Scientist: This site offers exposed strand backbone beside a largely nonpolar helix face, so a binder must satisfy hydrogen bonds and fit a greasy surface at once. The target is a calcineurin-like phosphoesterase domain-containing protein from Emiliania huxleyi.

Target sequence: MLALSALLPAYPHPSSVCAVGDLHGDLQHALAALALCGAVDPETGSWVGGAMTVVQTGDVLDRGNNSLGVLRALWRLQAEAEAAGGELVLLLGNHELMNMQGKVHYVHKAELAAEGGAGAWKRRMQPTVGDLGAALLRHDAAAVRGGGACRTLFVHAGVRLSVAERFGSVERLNEAVRAQIAARGDGDLP

Starting minibinder: MYVIVIEKDGTARLYDKDDGDKLLKESKDAREVLRWAFREIPDANPVFVSFPGGTTAIIFRPAS

Colleague: All structures and binding effects here are computed, not measured. The binder's fifth strand and following loop pair with target Val17, Ala19 and Gly21, while its Leu34, Val49, Phe51 and Ile59 rest against the target helix.

Scientist: What do A30S and F51I do to the start?

Colleague: Predicted affinity decreases sharply. Binder Phe51 originally covers target His29, Ala32, Ala33 and Leu36, while binder Ala30 grazes Leu36. The variant has no reliable pose, so losing the ring is only a possible cause.

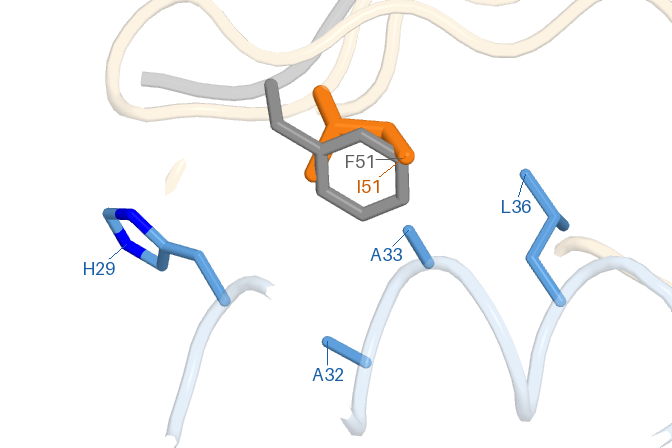
F51I near target His29, Ala32, Ala33 and Leu36, with the old side chain gray, the new orange and target residues blue. In every panel, a dashed line is a polar contact in that particular model; the text counts only contacts that most of the models share.

Scientist: And L34M with A57G?

Colleague: That pair is predicted to be strongly deleterious. Binder Leu34 normally leans on target Leu36, and binder Ala57 brushes target Ala19 and Val20. Glycine might loosen the pairing strand, but no dependable complex emerges.

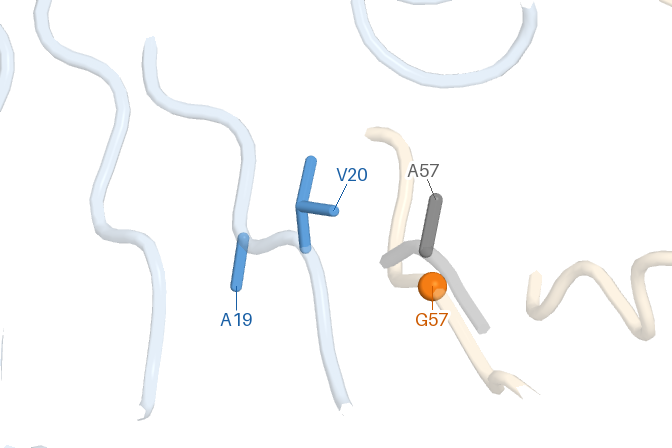
A57G, overlaid on the earlier pose, beside target Ala19 and Val20.

Scientist: How about T55Y and F60V?

Colleague: Predicted affinity decreases steeply, leaving the pose uncertain. Binder Thr55 starts out hydrogen-bonded to target Asp22's backbone and against His29, where tyrosine may be too bulky. Valine also offers target Val17 less surface than binder Phe60 does.

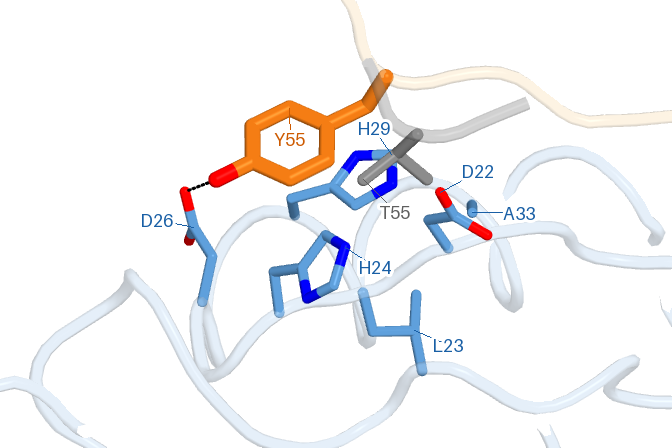
T55Y among target Asp22, Leu23, Asp26 and His29.

Scientist: What about R31E with A63F?

Colleague: Together they are predicted to be neutral. Binder position 31 still only skims target Leu36. Binder Phe63 turns a faint touch on target Ser15 into a backbone hydrogen bond and packs against Ser15, Ser16, Val17 and Cys150, without net benefit.

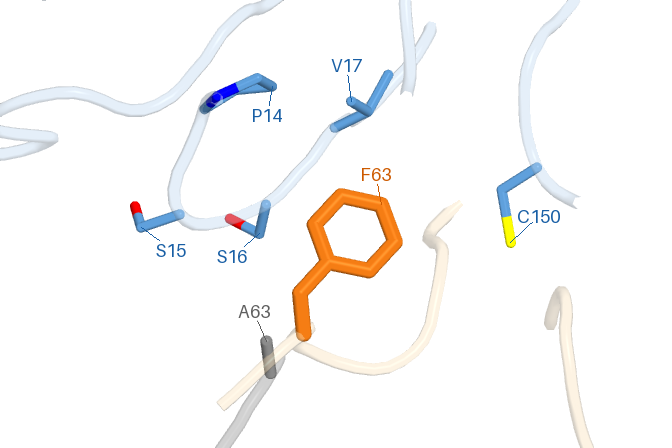
A63F beside target Ser15, Ser16, Val17 and Cys150.

Scientist: Suppose we combine G54Q, I59V and F60V?

Colleague: There is a large decrease in predicted affinity, and no trustworthy pose. Binder Gly54 originally lies near target Asp22, Ile59 against target Leu36 and Cys37, and Phe60 against target Val17. Shrinking both hydrophobic side chains may cost packing.

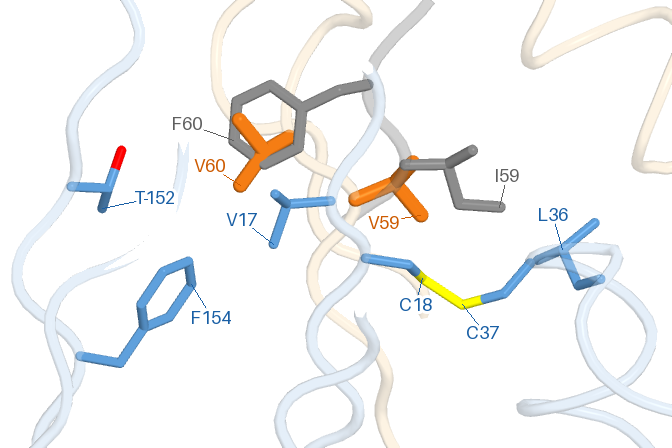
F60V and I59V near target Val17, Cys18, Leu36 and Cys37.

Scientist: And two glutamates, I58E and R61E?

Colleague: Predicted affinity is essentially unchanged. Binder residue 58 keeps its hydrogen bond to target Ala19, which runs between backbones and needs no particular side chain. Binder residue 61 has no lasting target contact either way.

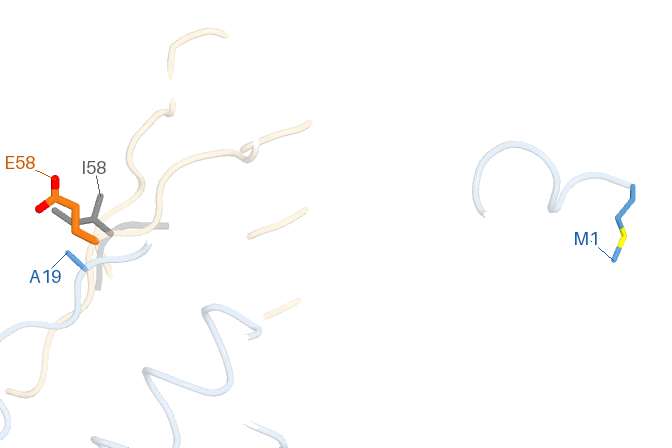
I58E beside target Met1 and Ala19.

Scientist: What follows from I6Y and F51Y?

Colleague: The variant is predicted to be deleterious. Binder Tyr51 gains a hydrogen bond to target Ala32's backbone but leaves Leu36, as does binder residue 6. Binder Phe60 also loses its backbone bond to target Val17. The new bond apparently cannot compensate.

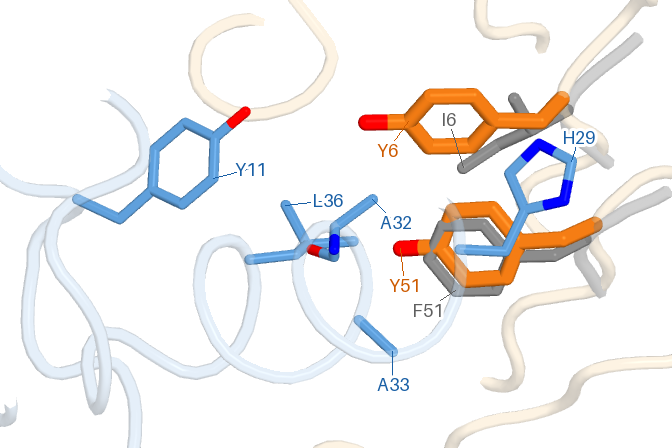
F51Y and I6Y near target His29, Ala32, Ala33 and Leu36.

Scientist: How do F51K, T55Y and T56M fare?

Colleague: Predicted affinity decreases greatly, with no convincing placement. Lysine puts charge where binder Phe51 covers the target helix, and tyrosine replaces binder Thr55 beside target Asp22. Binder Thr56, which pairs with target Gly21, changes too, so the cause is unresolved.

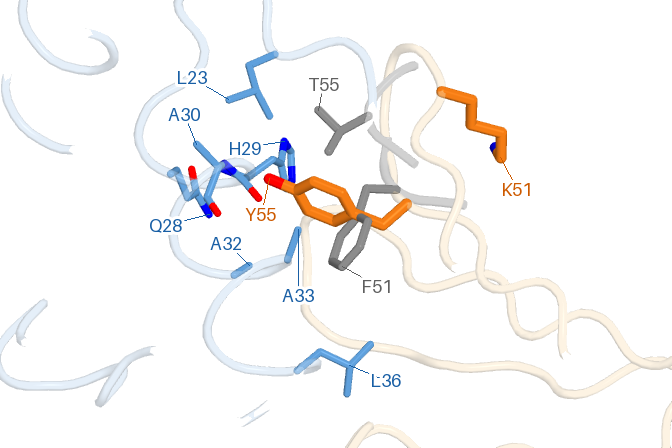
T55Y and F51K, overlaid on the earlier pose, near target Leu23, His29, Ala33 and Leu36.

Scientist: Now F51I with I58L and A63S?

Colleague: Here predicted affinity decreases. Binder Ile51 reaches only target Ala33, while binder Leu34 and Pro52 lose their packing on target Leu36 and His29. The other swaps preserve their contacts, suggesting that isoleucine is too small to span the helix face.

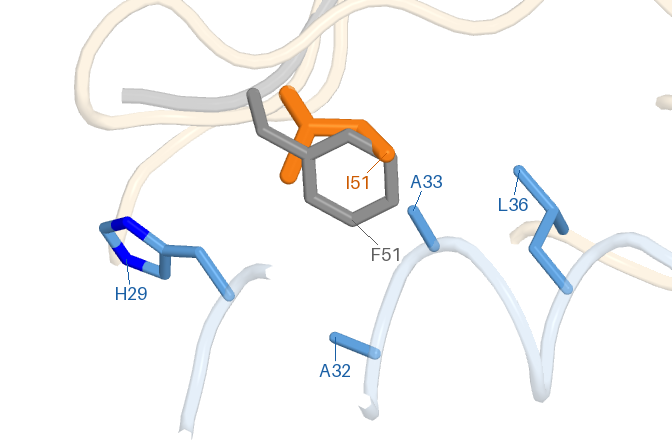
F51I facing target His29, Ala32, Ala33 and Leu36.

Scientist: What of V49L and T55I?

Colleague: They are predicted to be highly deleterious, and the pose is unresolved. Leucine adds bulk where binder Val49 already meets target Leu36. Isoleucine lacks the hydroxyl that binder Thr55 can offer target Asp22's backbone. Either could matter.

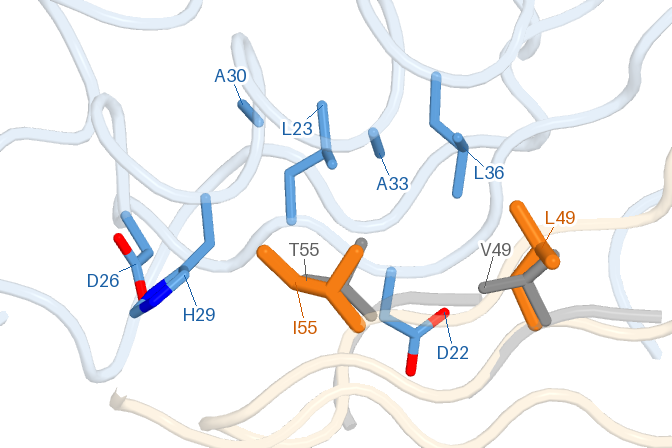
T55I and V49L near target Asp22, His29 and Leu36.

Scientist: And V49I with F51L?

Colleague: Predicted affinity again decreases heavily. Both binder positions normally touch target Leu36, and one grows while the other loses its flat ring. Without a credible pose, I can only infer that hydrophobicity alone is insufficient.

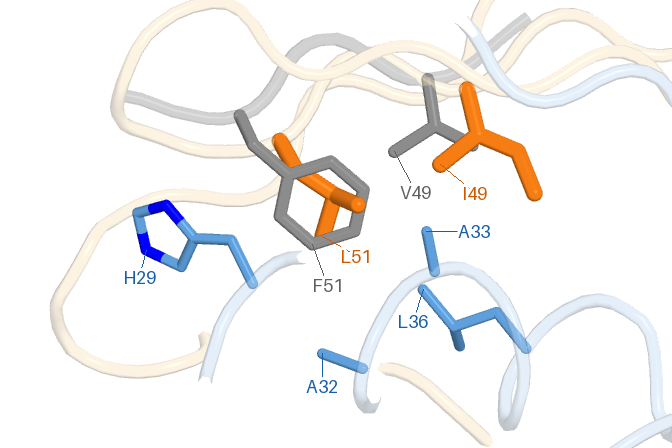
F51L and V49I near target His29, Ala32, Ala33 and Leu36.

Scientist: What happens with K8E, F51W and A63P?

Colleague: Predicted affinity increases, making this the running best. Binder Trp51 covers the same target residues as phenylalanine, His29, Ala32, Ala33 and Leu36, plausibly more fully with its broader ring. Binder Pro63 packs on target Ser15 and Ser16, while binder residue 8 stays out of steady contact. No swap earns sole credit.

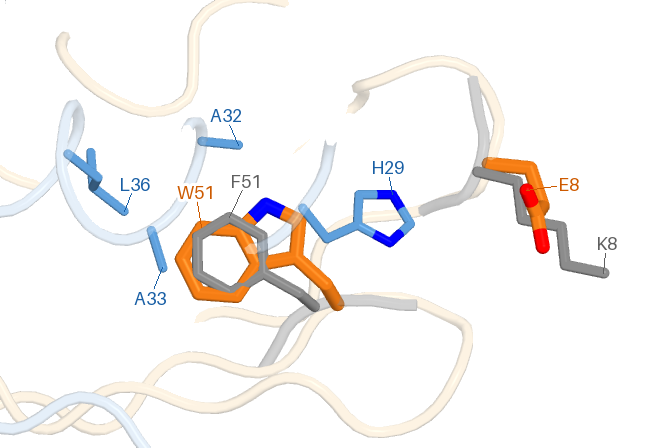
F51W and K8E, with target His29, Ala32, Ala33 and Leu36.

Scientist: On that background, what about I6W, N45Y and T56I?

Colleague: The combination is predicted to be severely deleterious and yields no reliable pose. Binder Ile6 and Asn45 only graze target Leu36 and Cys150, respectively, and Thr56 pairs with target Gly21. Larger side chains might disturb the fold or the pairing.

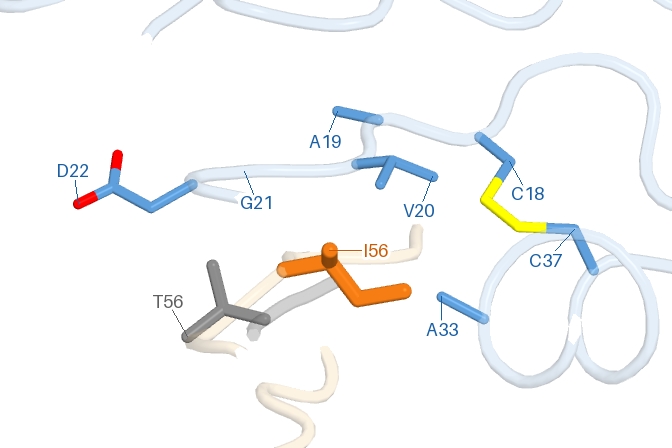
T56I, overlaid on the earlier pose, near target Val20, Gly21 and Asp22.

Scientist: And T55S with P63E?

Colleague: Predicted affinity decreases substantially. Binder Ser55 still meets target His29, but binder Glu63 only skims the target loop that proline packs against, and binder Ala30 loses target Leu36. Binder Thr56 gains hydrogen bonds to target Asp22, so the contacts don't fully explain the drop.

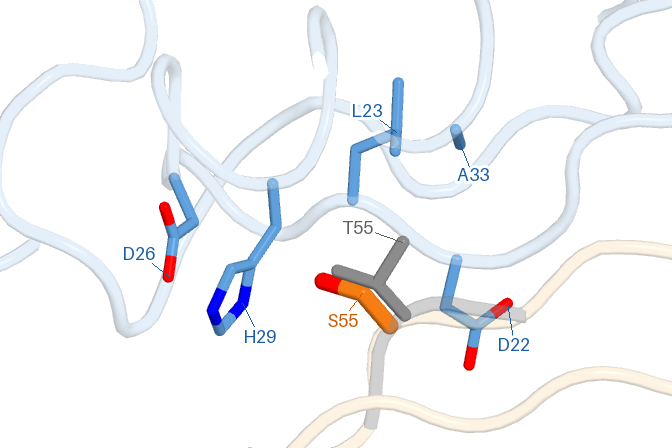
T55S beside target Asp22, Leu23 and His29.

Scientist: What do F48Q and V49A bring?

Colleague: They are predicted to be beneficial and join the running best. Binder residue 48 has no steady target contact before or after. Binder Ala49 eases off target Leu36, which binder Arg31 now packs against in place of Ala30, and binder Ile59 trades target Cys37 for Cys18. A smaller side chain may let the surfaces settle, though neither swap is isolated.

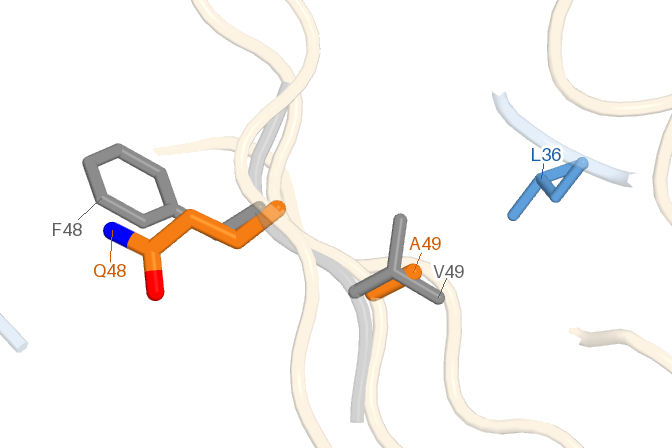
V49A and F48Q, with target Leu36.

Scientist: How about G54H and I58L?

Colleague: Predicted affinity increases, and both carry forward. Where glycine barely reaches target Asp22, binder His54 hydrogen-bonds to target Asp26 and His29 and packs against the latter. Imidazole can donate and accept hydrogen bonds, which plausibly suits this polar spot. Binder Leu58 keeps the backbone bond to target Ala19. Elsewhere, binder Thr55 regains its bond to target Asp22, Pro52 leaves target His29, and Ala30 replaces Arg31 against target Leu36.

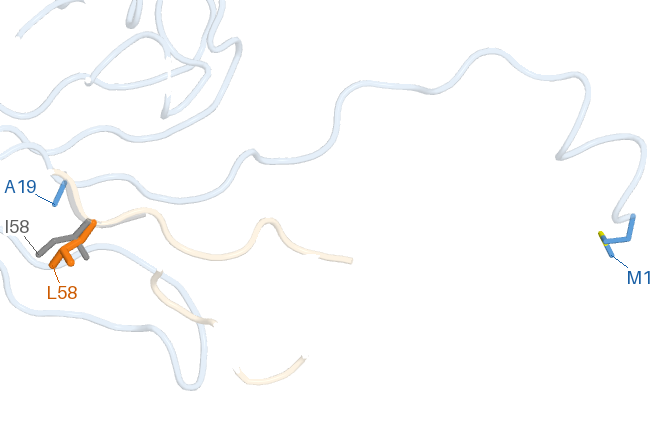
I58L beside target Met1 and Ala19.

Scientist: Which design is best overall?

Colleague: That one, carrying K8E, F48Q, V49A, F51W, G54H, I58L and A63P. Its modelled interface is confident, and its predicted affinity is far above the start's.

Final sequence: MYVIVIEEDGTARLYDKDDGDKLLKESKDAREVLRWAFREIPDANPVQASWPGHTTALIFRPPS

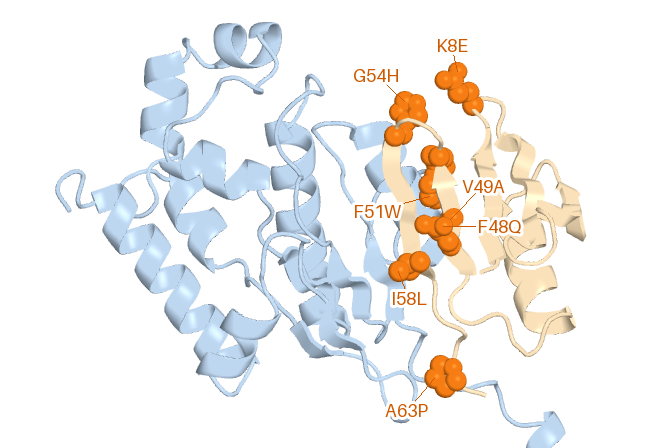
The final complex, with the target pale blue, the binder pale orange and side chains that differ from the start as orange spheres.

Scientist: So what does this target want?

Colleague: The predictions favor backbone pairing from binder positions 56, 58 and 60 to target Gly21, Ala19 and Val17, with some freedom of side chain at 58. Over the target helix, they favor a broad aromatic like binder Trp51, supported by Leu34 and Ile59, with a small residue at 49. Binder His54 and Thr55 suit the polar patch of target Asp22, Asp26 and His29, while binder Phe60 covers target Val17 and Phe154, and Pro63 meets target Pro14 and Ser15.

They disfavor variants with aliphatic, charged or hydroxyl-bearing residues at binder position 51, extra bulk at 49, replacements for Thr55 or Thr56, or valine at 60. Because every swap comes with others, these preferences remain inferences.